Biochemist: This site on HicA mixes greasy leucines and isoleucines with charged side chains and exposed loop backbone. How does a nanobody cover the nonpolar parts while satisfying the polar ones?

The target is: MEIEYPNKESGCRRQKTLSDVFSRPINGSIKWSDIEALFTALGAEIHEREGSRIAVLLNGEKRIFHRPHPRPTTDKGAVNSIRIWLDSLGIKP

The starting nanobody, numbered sequentially along its chain, is: DVQLVESGGGLVQPGGSLRLSCAASESIISTSPIAWYRQGPGEQRELVAVITSGEYKRYADSVKGRFTISRDNAKNMVYLLMSNLRPEDTAVYYCNRINKEPWGQGTQVTVSS

Structure prediction before any mutation:
Amino acid sequence: MEIEYPNKESGCRRQKTLSDVFSRPINGSIKWSDIEALFTALGAEIHEREGSRIAVLLNGEKRIFHRPHPRPTTDKGAVNSIRIWLDSLGIKP
Amino acid sequence: DVQLVESGGGLVQPGGSLRLSCAASESIISTSPIAWYRQGPGEQRELVAVITSGEYKRYADSVKGRFTISRDNAKNMVYLLMSNLRPEDTAVYYCNRINKEPWGQGTQVTVSS
């Protein structure tokens, strides 16, 4: 399936992040900042919460995540959750 | 009690073009991925194209390069421009949010020589 992005440069990076989220085996090296940028590019609203938590609202659904600390990478459990969620919304690489 | 309303279908010759329209409330269009689906006679409904609220777009392989999904936020519309139509594109076309009920009435597209 072909994906088109509104900006070529940012679109290439967002497409890579989307592909990485769907990778098998689960990719534990994805930077959380790239996950947030992907969410924003998909049109999600991102709201700060207590205790390093954030709420991501997309398609009328809300998911809560913890920003990783001290390393910038996203744990595999969260990556898998994001993959399942985006797949349920028809958003795939 | 707002739902998405499809229009723009019709009878067209092979190689022809049609633009389908999907009308919805501003809140649905601005907050949700919108998809076009189609259902041929005796077939299951299949996904054709998706556009996100951030305007990323995806297409089924069967329509890649021939169909274009787009949105007009000022008019609260999503469109499907179908070009180089083939008889196998004949179906009822529906627009909807992903995994949401209810479905609209759809709009019939018939491609016949």

Structural biologist: All structures and outcomes here are computed, with each effect judged by scoring a predicted interface rather than by measurement. Changes are always in the binder, and each candidate is compared with the baseline, the best design so far.

Biochemist: What about P33A with N99F?

Structural biologist: Pro33 in CDR1 rests against target Asn59, and Asn99 in CDR3 hydrogen-bonds to target Ser88's backbone. The pair is computed to be unfavorable. No reliable pose emerges, but phenylalanine's side chain could not make that bond.

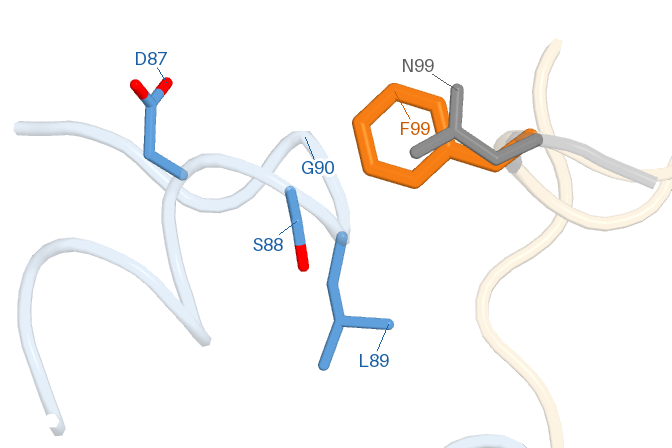
N99F overlaid on the earlier pose near target Ser88 and Leu89, with the old side chain gray, the new orange and the target blue. The close-ups each come from a single predicted structure, whose polar contacts are dashed; the text counts only contacts that most of the models share.

Biochemist: And R58F with R97H?

Structural biologist: Arg58 in CDR2 lies against target Met1, Ile91 and the like-charged Lys92; Arg97 in CDR3 grazes target Asn59. This candidate is inferior by the score. Its placement is uncertain, so any benefit from removing the repulsion is hidden.

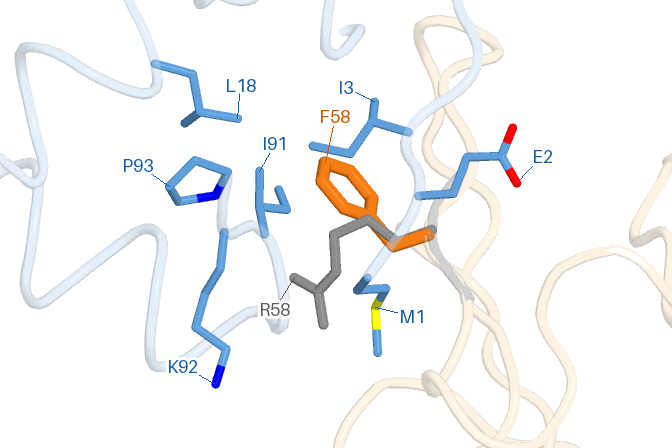
R58F overlaid on the earlier pose near target Met1, Ile91 and Lys92.

Biochemist: How do T31D, V50T and I98L fare?

Structural biologist: Thr31 brushes target Asn59 and Gly60, Val50 brushes target Gly90, and Ile98 contacts target Leu89. The score is essentially unchanged, so the baseline stays. Asp31 and Thr50 make no lasting contact and Leu98 only skims target Gly90, but binder Pro33 picks up target Leu89, perhaps compensating.

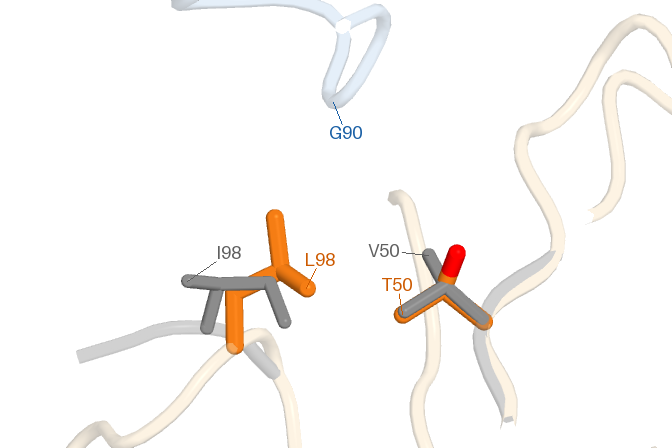
I98L and V50T near target Gly90, with the old binder overlaid on the new pose.

Biochemist: What of S53V, Y56L and Y59K, all in CDR2?

Structural biologist: Ser53 hydrogen-bonds to target Gly43's backbone, and Tyr56 leans on target Tyr5 and Leu42. Tyr59 pairs backbones with target Glu2 and touches target Glu4. The modelled interface deteriorates. The pose is unresolved, though losing two aromatic rings could be costly.

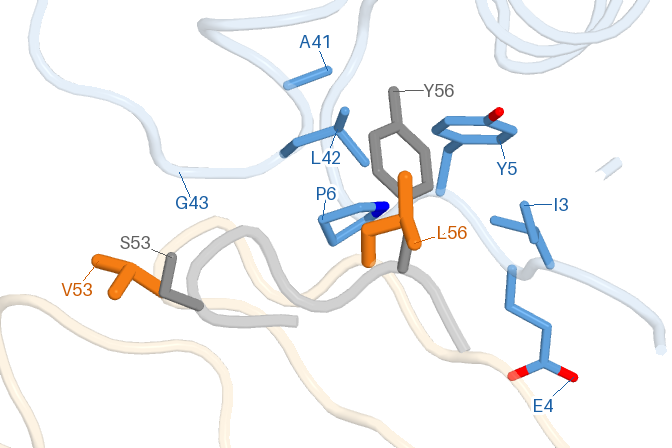
Y56L and S53V near target Tyr5, Leu42 and Gly43.

Biochemist: And P33F with S53T?

Structural biologist: These replace the proline against target Asn59 and the serine bonded to target Gly43. The candidate is far superior by the score and becomes the baseline. Phe33 reaches target Leu58, Asn59, Leu89 and Ile91, with a backbone hydrogen bond to Asn59. Thr53 touches only lightly, while binder Glu55 gains backbone pairing with target Ala41. The ring probably fills a nonpolar patch that proline cannot span, although neither change is isolated.

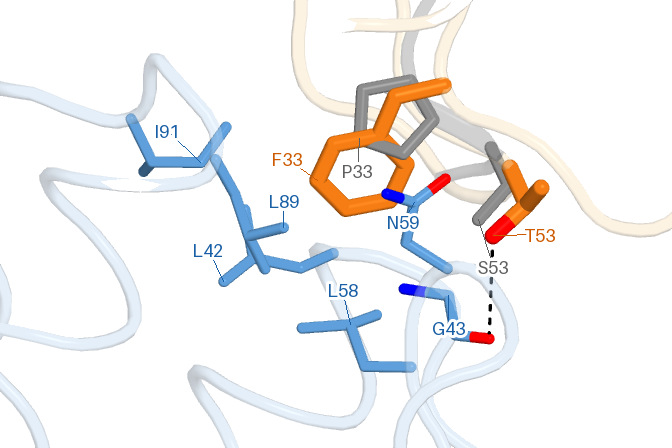
P33F and S53T near target Gly43, Leu58, Asn59, Leu89 and Ile91.

Biochemist: What happens with F33D and K57R?

Structural biologist: Phe33 covers that patch, and Lys57 forms a salt bridge with target Glu4. Together the changes are expected to reduce affinity sharply. No dependable pose results. Arginine keeps the positive charge, so a carboxylate among leucines is the likelier problem.

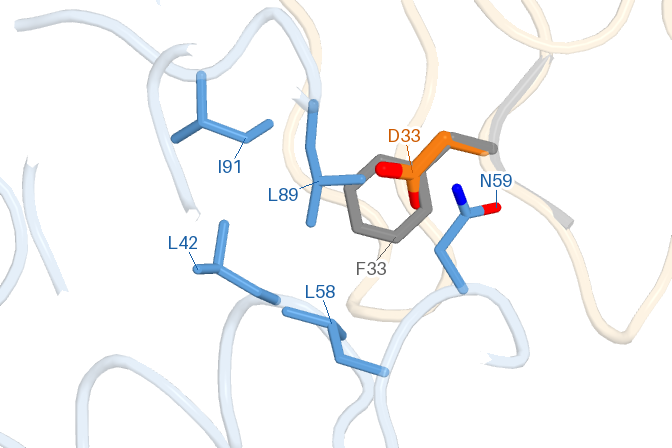
F33D overlaid on the earlier pose near target Leu58, Leu89 and Ile91.

Biochemist: And S32A, T52I and Y56R?

Structural biologist: Ser32 grazes target Asn59. Thr52 contacts target Leu42 and bonds to its backbone. Tyr56 now nestles among target Ile3, Leu18, Leu42 and Ile91, bonding to target Lys92's backbone. The set is computed to be strongly unfavorable. Docking is uncertain, but isoleucine lacks threonine's hydroxyl and arginine brings charge into greasy surroundings.

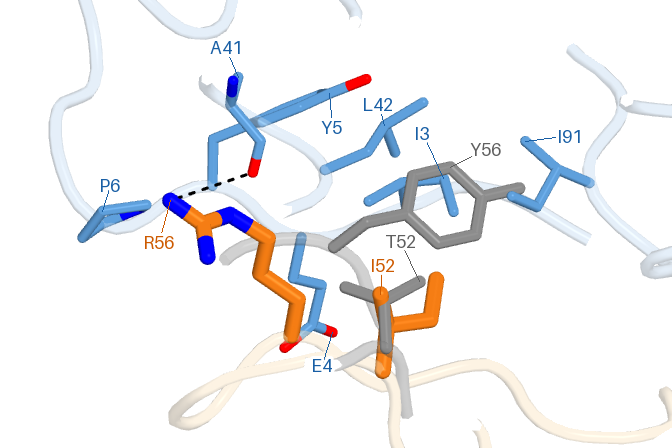
Y56R and T52I near target Ile3, Leu42 and Ile91.

Biochemist: How about T31F, S32G and R58Y?

Structural biologist: Thr31 and Ser32 skim target Asn59, while Arg58 contacts target Met1 and Lys92 and bonds to target Gly90's backbone. The modelled interface deteriorates markedly. Phe31 and Gly32 remain peripheral, Tyr58 keeps only target Lys92, and binder Tyr59 and Asp61 lose contacts with the target's N-terminus. That edge may be loosening.

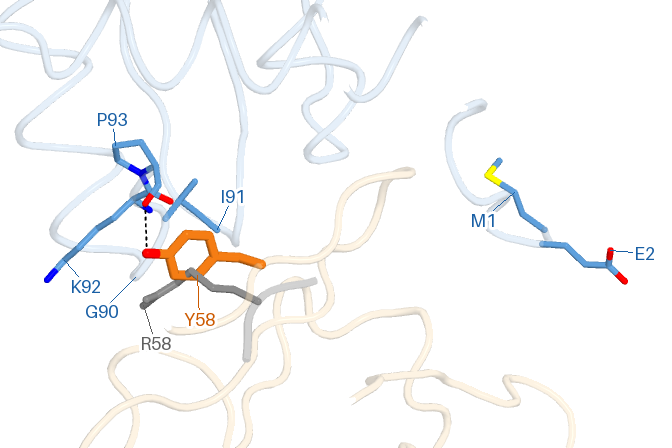
R58Y near target Met1, Gly90 and Lys92.

Biochemist: What do T52N and N99D do?

Structural biologist: Thr52 and Asn99 hydrogen-bond to the backbone of target Leu42 and Ser88, respectively. By the score, this candidate is far inferior. It has no trustworthy pose. Aspartate cannot donate a hydrogen bond as asparagine does, and Asn52 may fit Leu42 poorly.

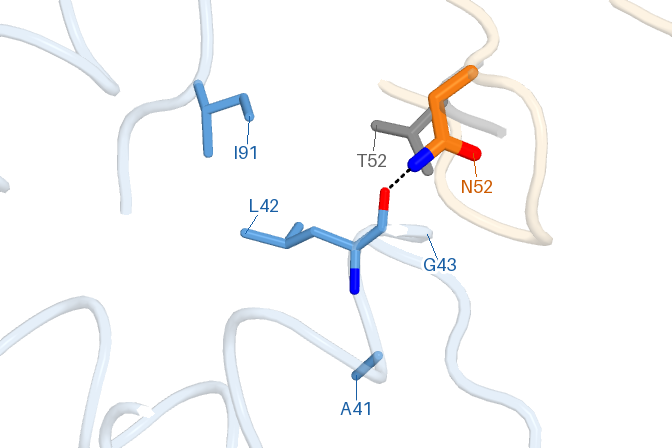
T52N near target Ala41, Leu42 and Gly43.

Biochemist: And S32N, Y56F and I98V?

Structural biologist: Ser32 brushes target Asn59, Tyr56 occupies its nonpolar niche, and Ile98 meets target Leu89. Predicted affinity holds about level, and the baseline stands. Asn32 stays marginal and Val98 keeps its predecessor's partner. Phe56 contacts target Ile3, Tyr5 and Leu42 without the bond to Lys92, suggesting that the ring matters more than the hydroxyl.

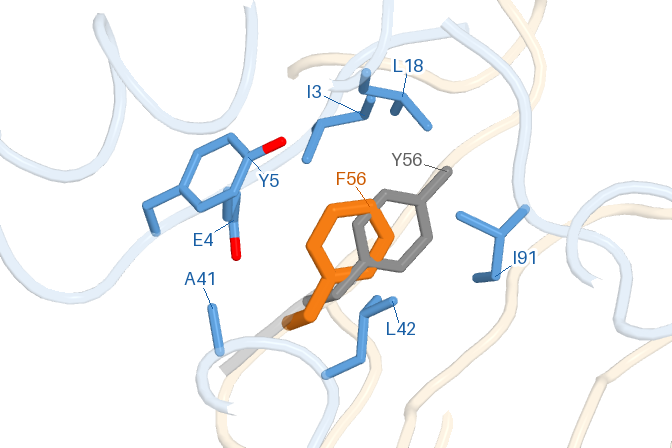
Y56F near target Ile3, Tyr5 and Leu42.

Biochemist: What about T31I with Y59D?

Structural biologist: Thr31 is peripheral, whereas Tyr59 lies along target Glu2 and Glu4. A large drop in affinity is expected. The model cannot place this binder reliably; aspartate beside two glutamates would plausibly be repelled.

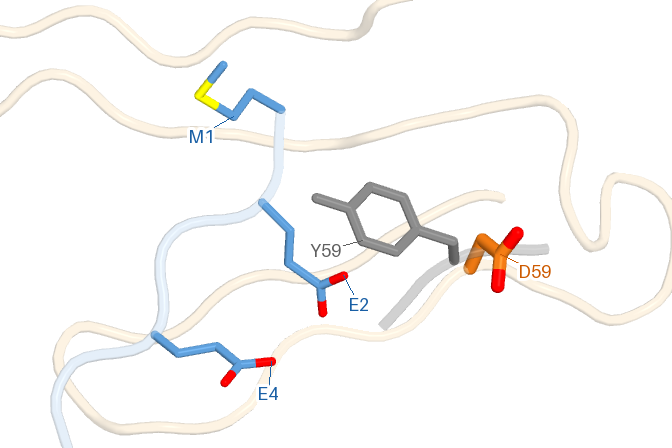
Y59D near target Glu2 and Glu4.

Biochemist: And F33H, T53V and Y59N?

Structural biologist: Phe33 covers the leucine patch, Thr53 grazes target Leu42, Gly43 and Leu58, and Tyr59 flanks target Glu2. The combination is computed to be highly unfavorable. No settled pose appears. Histidine may be too polar for the patch, and asparagine offers less surface than tyrosine.

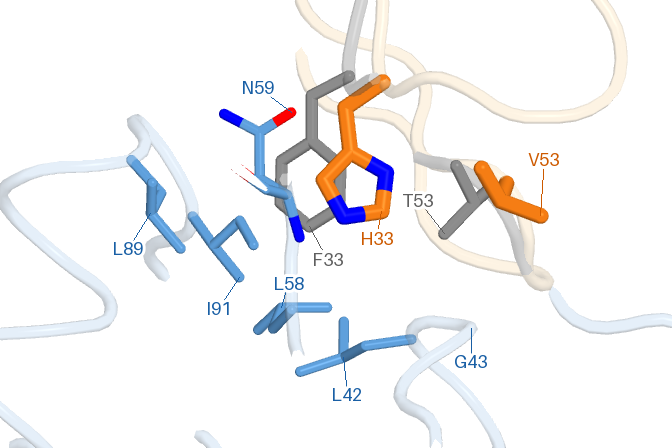
F33H and T53V near target Leu42, Leu58, Leu89 and Ile91.

Biochemist: How does T31R with R58T compare?

Structural biologist: Thr31 brushes target Asn59 and Gly60; Arg58 engages target Met1, Gly90 and Lys92. The score hardly moves, leaving the baseline in place. Arg31 remains marginal, while Thr58 contacts target Ile91 and bonds to Lys92's backbone. Binder Val50 and Tyr56 find new partners, perhaps offsetting losses at the target's N-terminus.

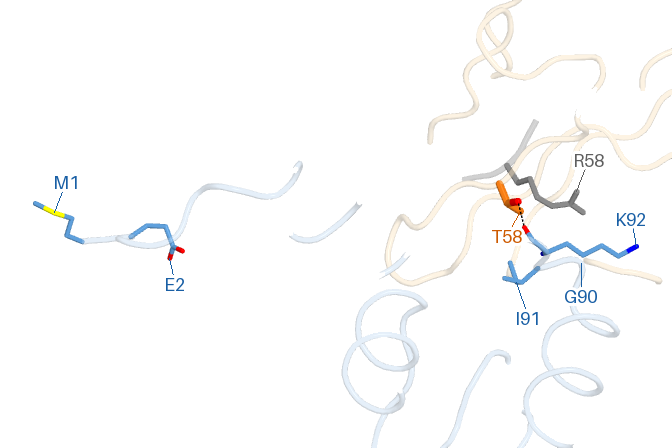
R58T near target Gly90, Ile91 and Lys92.

Biochemist: And G54L, R58N and N99S?

Structural biologist: Gly54 pairs backbones with target Leu42, Arg58 bonds to target Gly90, and Asn99 to target Ser88. The modelled interface deteriorates severely. Asn58 bonds to the backbone of target Gly90 and Lys92, but Ser99 scarcely reaches Ser88. Leu54 rests on target Gly43, and binder positions 52, 54 and 55 all lose bonds to the target's backbone. A side chain replacing glycine may pry CDR2 away.

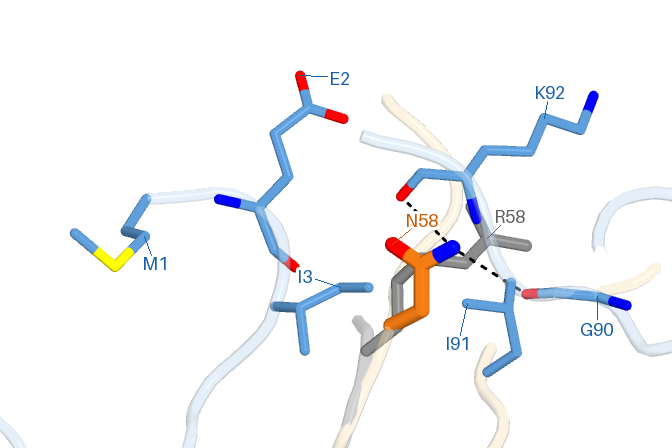
R58N near target Ile3, Gly90 and Lys92.

Biochemist: What about F33L with T53D?

Structural biologist: Phe33 spans target Leu58, Asn59, Leu89 and Ile91, with Thr53 lightly touching nearby. This pair is expected to reduce affinity. Leu33 keeps the same partners, Asp53 remains marginal, and CDR1 gains contacts with target Ala44 and Glu45. However, binder Gly54 loses its bond to target Leu42. Either that loss or leucine's smaller surface could be responsible.

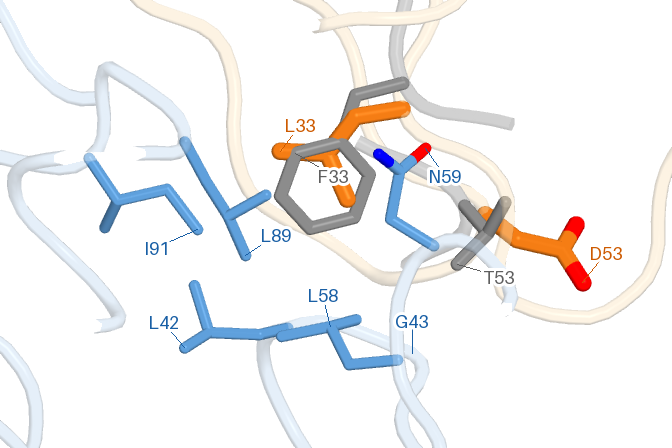
F33L and T53D near target Leu42, Leu58, Leu89 and Ile91.

Biochemist: And I28V, S32R and I98V?

Structural biologist: Ile28 in CDR1 has no persistent contact, Ser32 grazes target Asn59, and Ile98 meets target Leu89. The modelled interface improves, making this the baseline. Val28 stays clear, Val98 retains target Leu89, and binder Asp61 loses its bond to target Met1. Arg32 now lies against target Asn59, so its longer reach may help, though it is not tested alone.

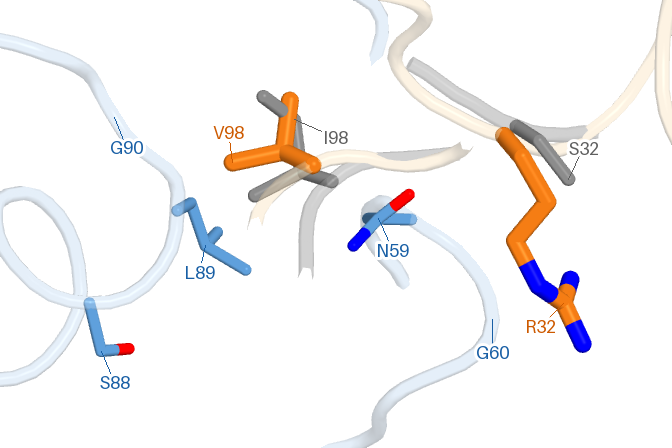
I98V and S32R near target Asn59 and Leu89.

Biochemist: Which design is best overall?

Structural biologist: That one, carrying I28V, S32R, P33F, S53T and I98V. It is far superior to the start by the score, although its predicted interface is only moderately confident.

Its sequence is: DVQLVESGGGLVQPGGSLRLSCAASESVISTRFIAWYRQGPGEQRELVAVITTGEYKRYADSVKGRFTISRDNAKNMVYLLMSNLRPEDTAVYYCNRVNKEPWGQGTQVTVSS

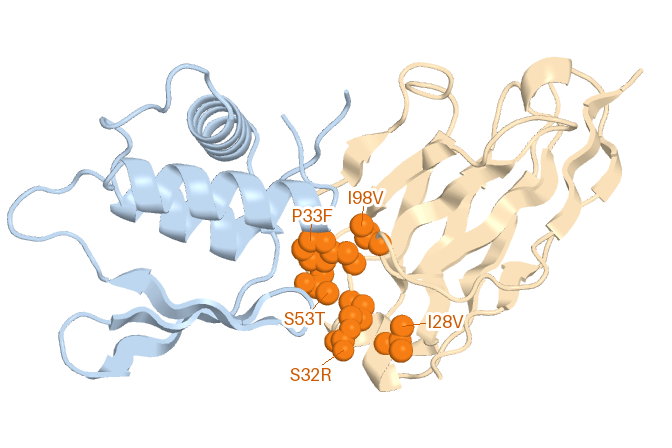
The final complex, with HicA pale blue, the binder pale orange and side chains differing from the start as orange spheres.

Biochemist: So what does HicA want from a binder?

Structural biologist: The predictions favor phenylalanine at binder position 33, against target Leu58, Leu89 and Ile91, and an aromatic ring at 56, against target Ile3 and Leu42. Thr52, Gly54 and Glu55 secure the target's backbone at Ala41 and Leu42. Lys57 and Tyr59 meet the target's N-terminal glutamates, while a branched nonpolar residue at 98 and Asn99 hold target Leu89 and Ser88. Arginine appears useful at 32, and either arginine or threonine serves at 58.

Because the changes come in groups, the cautions are inferences: avoid polar or charged side chains at 33 and 56, bulk at 54, an acid at 59, and the loss of the hydrogen-bond donors at 52 and 99.